# Stepwise substitutions in a minibinder against a Pantoea lipoprotein component

Target sequence: MKKKVIILITMLLTSCNSSIQKTYYHLPLEINAKIFNKPLQHSTIWLQQILIPDYLSGSGLVYQTNDVEYVITNNNLWVNPLVQQLTQTMVCSLNKKLPEWFISDLPLFRTKKNRLNIVIKKFQGRYDGKAIISGEWILKYQNYFIKRDFNFILTQKKDGYDELVKTLALGWQKVSQQISEEVVKLNDNKLK

Starting binder, 63 residues: MDYEAFILEYDGDEYQVAVRYNGGIYQILIESEDGDLYLLFLRAPSLDLDEIKRIVRSVLREN

Structure prediction before any mutation:
């Protein structure tokens, strides 16, 4: 009786001393310089804002455990605010995908006529091994408004938060691809 | 998000510069009076203003 109780208490104390290691993540980011000479035909877009919901505004990665239950992790964290990472990666990706355009989240000094705004609804893992990237974006281009929804559901290639971050990053690149494809259509419909 | 801005003179021209540092990455937007635009992403530790100006001048010299 006493030996079993002592063993149980020892096991509980060991459990209370479990590791509290934290892991920090960043979305992958390729570093580029983009130089835009003053051709008469260059076009600019100001990425004015990316809005994220409150449950994504903390540092923890988010994982949906069933239809209604979410976990915001304590030990798997964004290394800096998610909105900053989304903004940096989107500007980089769009400038790479659109070499005849100039995209900036820093305020353009001369003109802010063309504006892109993005609203994130979901940016999370799910209990069935999928990552969910959903929301909408609105582009004001001259006298046009273009609004598109996105809802990318991607399968993680393996378990773990490292793979979740890579899968979320792939989804975010699909959003940038969707935006770039609409922007390219503006060139094609240009100016007729 | 906050950014810093300044005017830089190079080769007789004025350039407006905006700089932001987030998560070990500088974003530097450079705009000439004529509307030339440059956007840099640079992974670096924190830089002082003189170092940033040297980087901007290097970009302008090579482009």

The target was an ABC-type transport auxiliary lipoprotein component domain-containing protein from Pantoea, or possibly one domain of it. Every structure and outcome here was computed rather than measured, so real binding may differ.

The site had three parts. The target's strand around K34–K38 paired with binder strand 4. The target's F102–R110 stretch lay against the binder's sheet, offering hydrophobic F102, L106, L108 and F109 alongside charged D105 and R110. Helical target residues, including Q84, Q88 and C92, completed the surface.

Each step started from the incumbent, meaning the best design so far. All substitutions were in the binder.

## Step 1: L37→V

The bottom line on L37→V was much poorer predicted binding. On strand 4, valine still touched target F102, but its backbone hydrogen bond went to target K38 instead of F36, and binder I25 lost target L29. The shorter, β-branched side chain may have filled this hydrophobic spot less well.

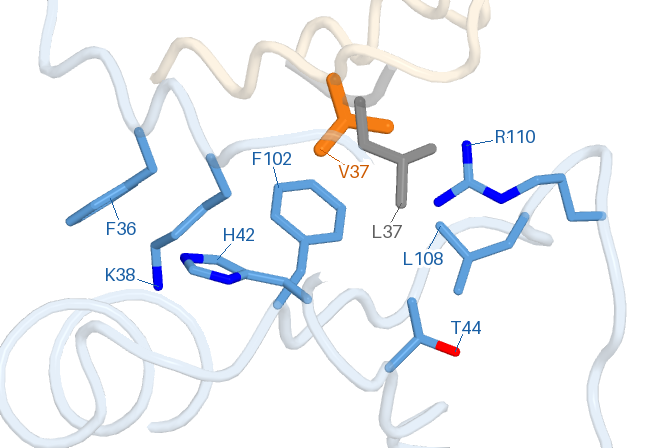
L37→V, with the old side chain in gray, the new one in orange, and target residues including F36, K38 and F102 in blue. Each close-up shows one of several predicted models, with close polar atoms joined by dashes; the description keeps to bonds found in a majority of the models.

## Step 2: F41→M

The change was F41→M, and the binder's modelled hold became tighter. Further along strand 4, methionine kept target I31 and C92, gave up V91 and added a backbone hydrogen bond to target K34. Binder L37 also reached target L108. A flexible side chain plausibly let the paired strands settle together better than the rigid ring had. M41 was carried forward.

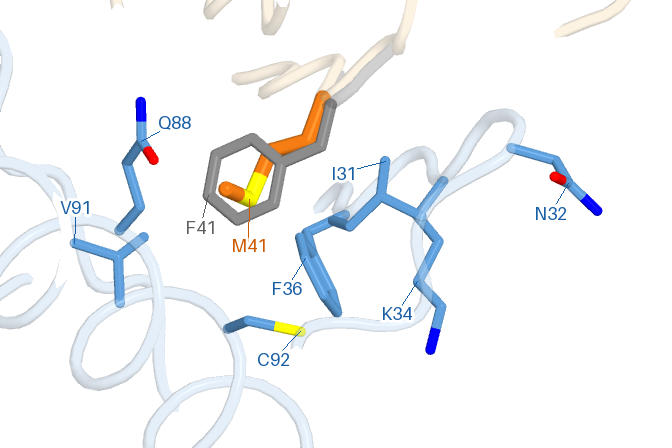
F41→M among target I31, K34, V91 and C92.

## Step 3: L37→E

Between the incumbent and the L37→E variant, the better predicted binder was the incumbent, by far. Glutamate hydrogen-bonded to target H42 and stayed against F102, but lost target L108 and the backbone bond to K38. Placing a charge against this nonpolar patch probably cost more than the new bond returned.

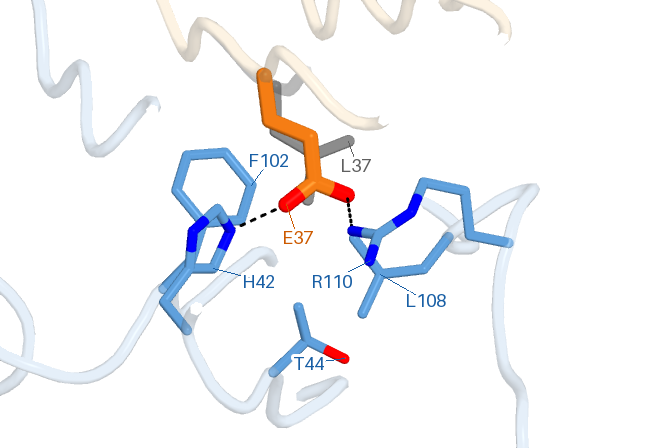
L37→E near target H42, F102 and L108.

## Step 4: N22→D, Q27→T and Y38→W

Against the incumbent, N22→D with Q27→T and Y38→W was predicted to bind more strongly. On strand 2, D22 kept the contacts with target Q84 and Q88. On strand 3, T27 traded a hydrogen bond to target D105 for contact with L106. On strand 4, W38 rested against target N37 as tyrosine had, and added a hydrogen bond to it. Either new interaction could have helped, but neither was isolated. All three substitutions were kept.

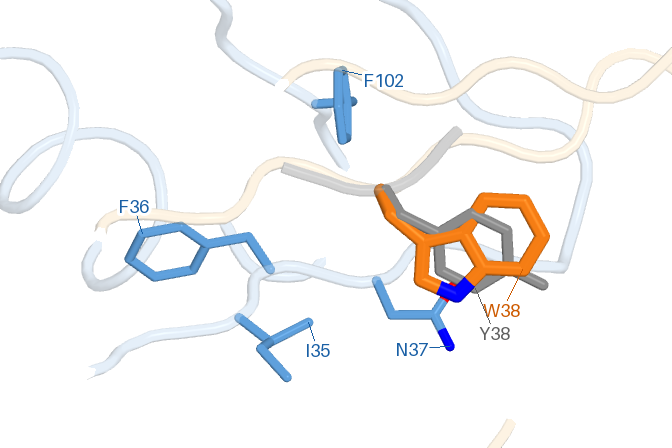
Y38→W beside target I35, F36 and N37.

## Step 5: Q16→H

For Q16→H, the upshot was essentially unchanged predicted binding. Both side chains leaned on target F109 from strand 2, suggesting that an amide and an imidazole covered the ring about equally well. Q16 stayed.

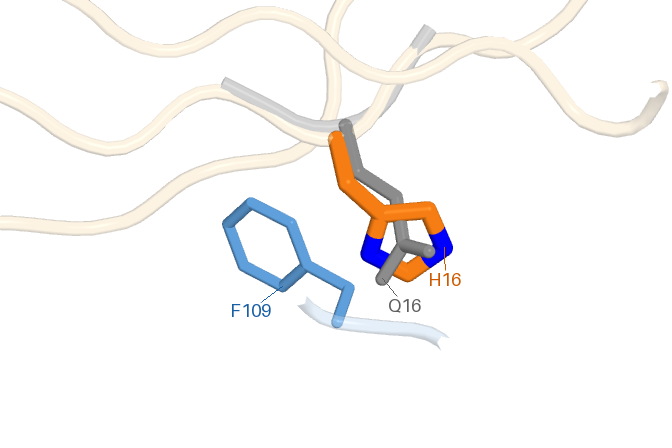
Q16→H next to target F109.

## Step 6: Q16→L, E31→F and W38→T

With Q16→L, E31→F and W38→T, the computed hold became far looser. Neither L16 nor F31 kept a steady contact, although T38 still hydrogen-bonded to target N37. On strand 3, E31 had bonded to the backbone of target F109 and formed a salt bridge with R110, which phenylalanine's side chain could not do. That was a plausible cause, though the blame could not be divided.

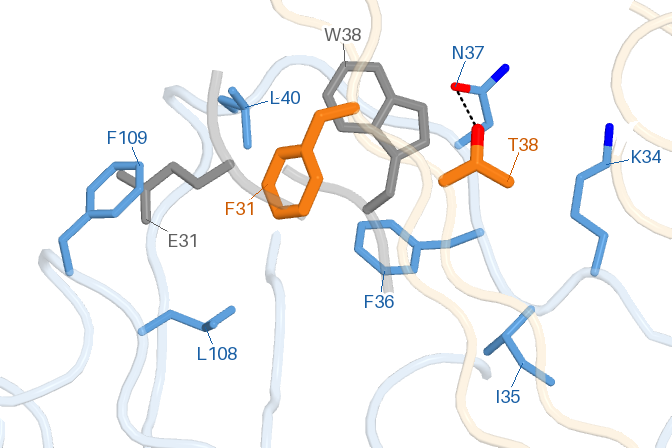
W38→T and E31→F, with target N37, L108 and F109.

## Step 7: V17→I, L37→Q and L39→P

Of the incumbent and the variant carrying V17→I, L37→Q and L39→P, the prediction heavily favored the incumbent. The variant could not be placed reliably, so its contacts were unknown. Binder V17 had only grazed target F109, whereas L37 and L39 had covered target F102 and paired with the target's strand. Proline, lacking a backbone NH, may have broken that pairing, and glutamine may have suited the hydrophobic patch poorly.

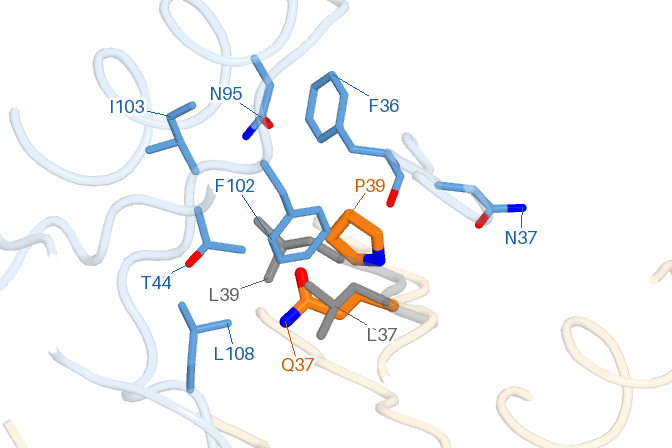
L39→P and L37→Q laid onto the earlier design's pose, near target F36, N37 and F102.

## Step 8: L29→V, E31→D and L37→M

Versus the incumbent, L29→V with E31→D and L37→M was much weaker in the model. On strand 3, V29 lost target F109, while D31 kept the salt bridge to target R110 but lost the hydrogen bond to F109. M37 exchanged target L108 for R110. Shortening two neighboring side chains may have loosened the grip on this loop, though methionine could also have contributed.

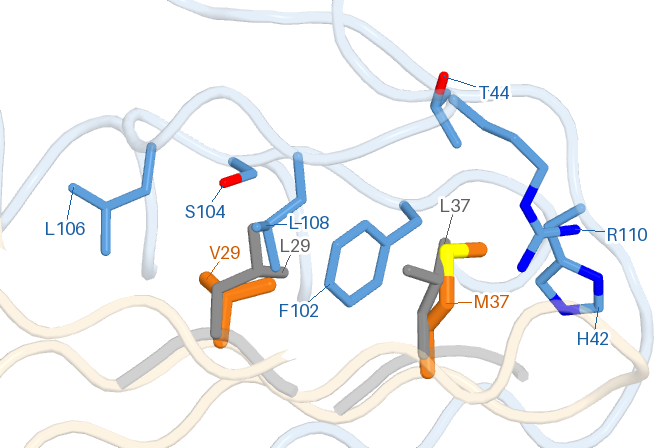
L37→M and L29→V, with target F102, L106, L108 and R110.

## Step 9: L39→V, L40→Q and L42→I

The verdict on L39→V, L40→Q and L42→I was much poorer predicted binding. V39 kept target F102 but lost its backbone bond to F36, Q40 left target I35, and I42 no longer held target A33. The whole pose shifted, suggesting that these strand 4 leucines had collectively helped seat the binder.

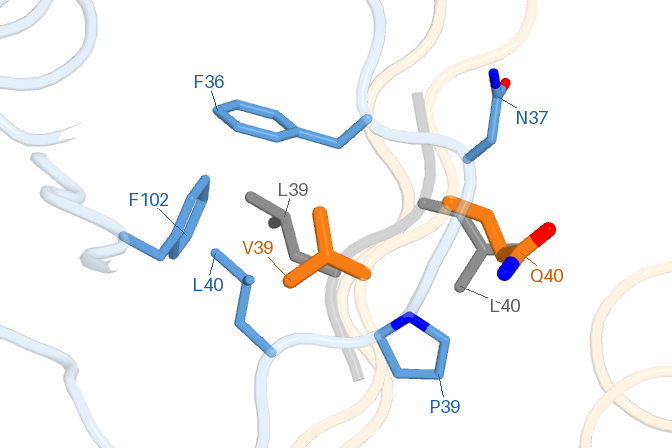
L39→V and L40→Q near target F36, N37 and F102, with the old binder laid onto the new pose.

## Step 10: E31→Q

The substitution was E31→Q, and the expected hold became looser. Glutamine hydrogen-bonded to the backbones of target F109 and R110 but could not form the salt bridge, and binder L29 lost target F109. Since the two side chains were similar in size, the charge probably contributed.

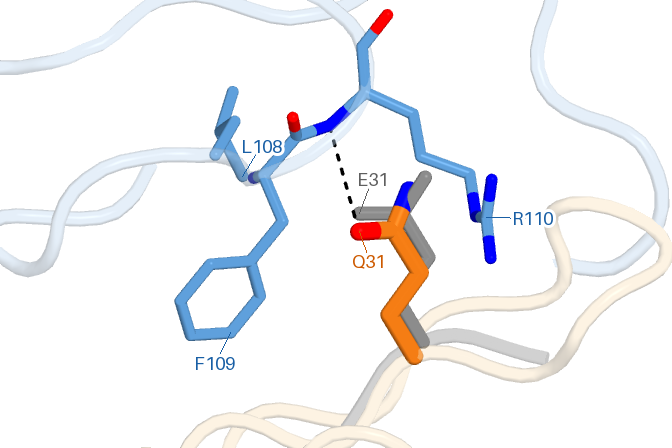
E31→Q beside target L108, F109 and R110.

## Step 11: M1→S, Q16→H and L37→Y

Between the incumbent and the M1→S, Q16→H, L37→Y variant, neither was the better predicted binder. Binder position 1 had no stable contact either way, and H16 again met target F109. Y37 retained target F102 and L108 and added T44, so a large ring seemed acceptable there. Binder E31 lost its salt bridge but gained a bond to the backbone of target R110, perhaps in compensation. The incumbent stayed.

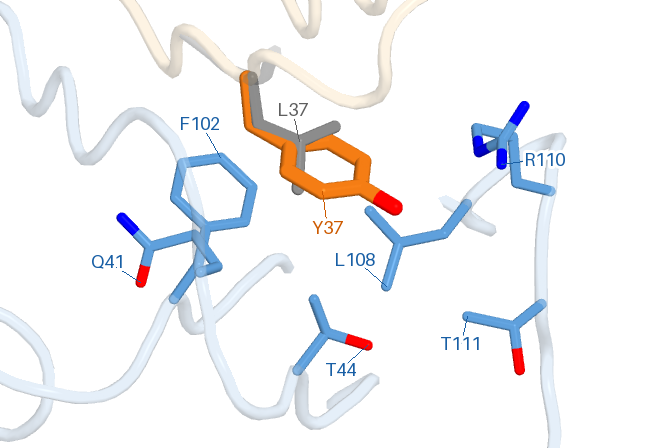
L37→Y among target T44, F102 and L108.

## Step 12: V19→N, R20→K and T27→S

Compared with the incumbent, V19→N with R20→K and T27→S gave stronger computed binding. On strand 2, N19 only brushed target L106, as valine had. K20 preserved arginine's salt bridge and hydrogen bond with target D105 and also lay against it. S27 swapped contact with target L106 for a hydrogen bond to D105. Better engagement of that aspartate was a plausible shared explanation, and all three were carried forward.

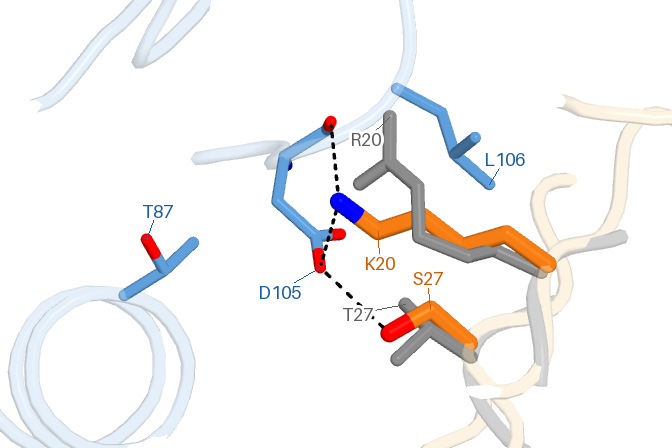
R20→K and T27→S near target D105 and L106.

## Step 13: D22→E

The bottom line on D22→E was no real change in predicted binding. Both residues touched target Q84 and hydrogen-bonded to Q88 through their own backbone, an interaction unlikely to benefit from a longer side chain. D22 remained.

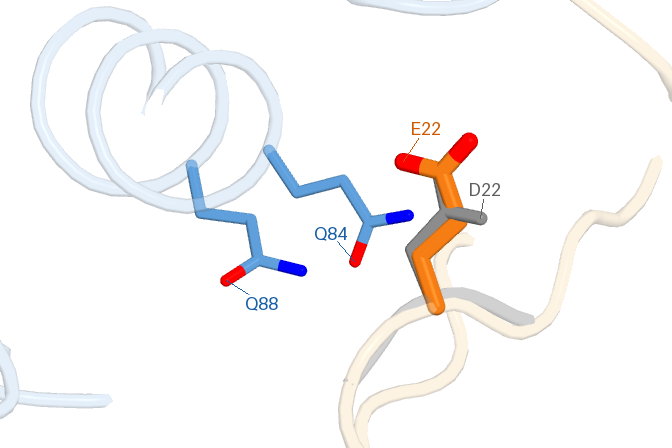
D22→E beside target Q84 and Q88.

## Step 14: L29→T

After L29→T, the modelled hold was neither tighter nor looser. Threonine kept target L106 and L108 but lost F102 and F109, and binder E31 lost its salt bridge. New contacts, such as binder Y3 with target F109, may have compensated, but the contacts did not clearly explain the tie. L29 was retained.

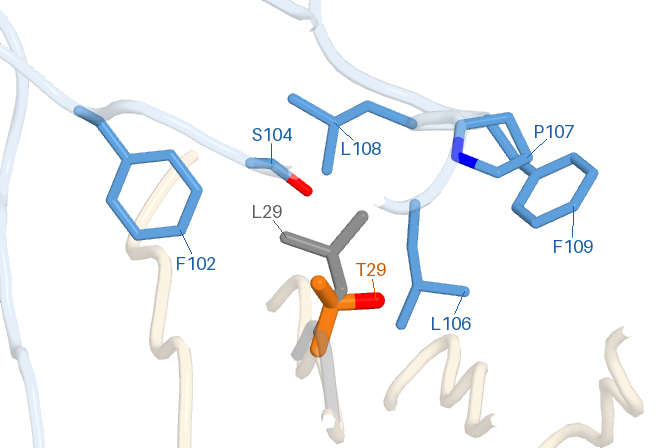
L29→T facing target F102, L106, L108 and F109.

## Step 15: E31→D

Of the incumbent and the E31→D variant, the incumbent was predicted to bind far better. Aspartate made the same kinds of contact with target F109 and R110, yet binder A5 and L29 both lost F109. Maintaining those bonds with a shorter side chain may have displaced the target loop. This substitution could also have accounted for much of the drop in step 8.

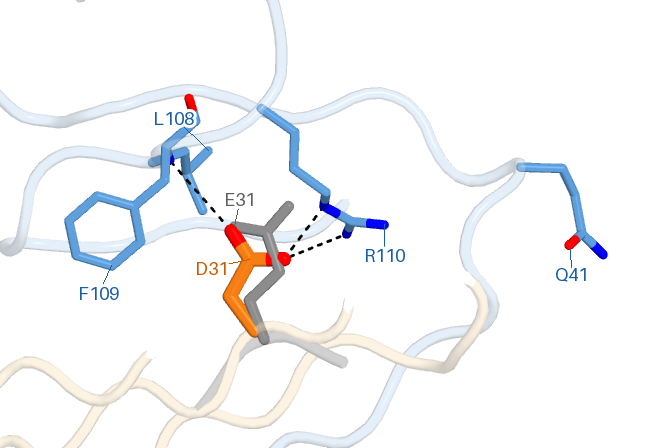
E31→D near target L108, F109 and R110.

## Step 16: K20→R, S32→D and L40→Y

Against the incumbent, K20→R with S32→D and L40→Y was predicted to be much weaker. R20 kept the polar bonds to target D105 but lost lysine's close packing there. On strand 3, D32 scarcely reached target R110, like serine before it. Y40 contacted target A33 instead of I35. Arginine had served in earlier incumbents, which cast some suspicion on the lost I35 contact, but no single cause was established.

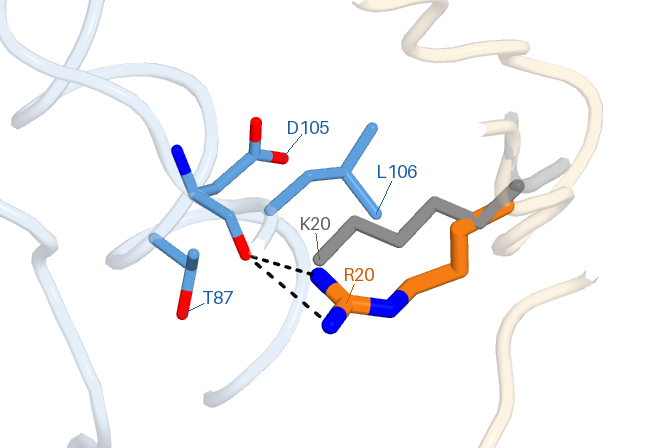
K20→R with target T87, D105 and L106.

## The best design and what the target favored

The best design came from step 12: MDYEAFILEYDGDEYQVANKYDGGIYSILIESEDGDLWLLMLRAPSLDLDEIKRIVRSVLREN

It carried V19→N, R20→K, N22→D, Q27→S, Y38→W and F41→M. It was predicted to bind far better than the start, with a confidently modelled interface.

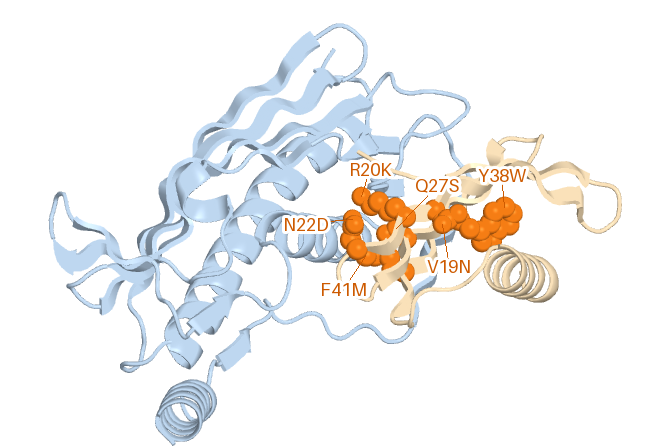
The final complex, with the target in pale blue, the binder in pale orange, and side chains that differ from the start as orange spheres.

The predictions favored an intact binder strand 4 paired along target N32–K38. Methionine beat phenylalanine at binder position 41. Position 37 suited leucine, or apparently tyrosine, over target F102 and L108, while valine and glutamate were substitutions to avoid. Keeping binder W38, L39, L40 and L42 and avoiding proline in this strand looked safest, although that evidence came from combined substitutions.

Against the target's D105–R110 loop, the predictions favored glutamate at binder position 31: removing its charge hurt, and shortening it hurt more. Lysine at binder position 20 and serine at 27, introduced together with N19, appeared to suit target D105. Binder positions 16, 22 and 29 were more forgiving, accepting histidine, glutamate and threonine respectively with little predicted change.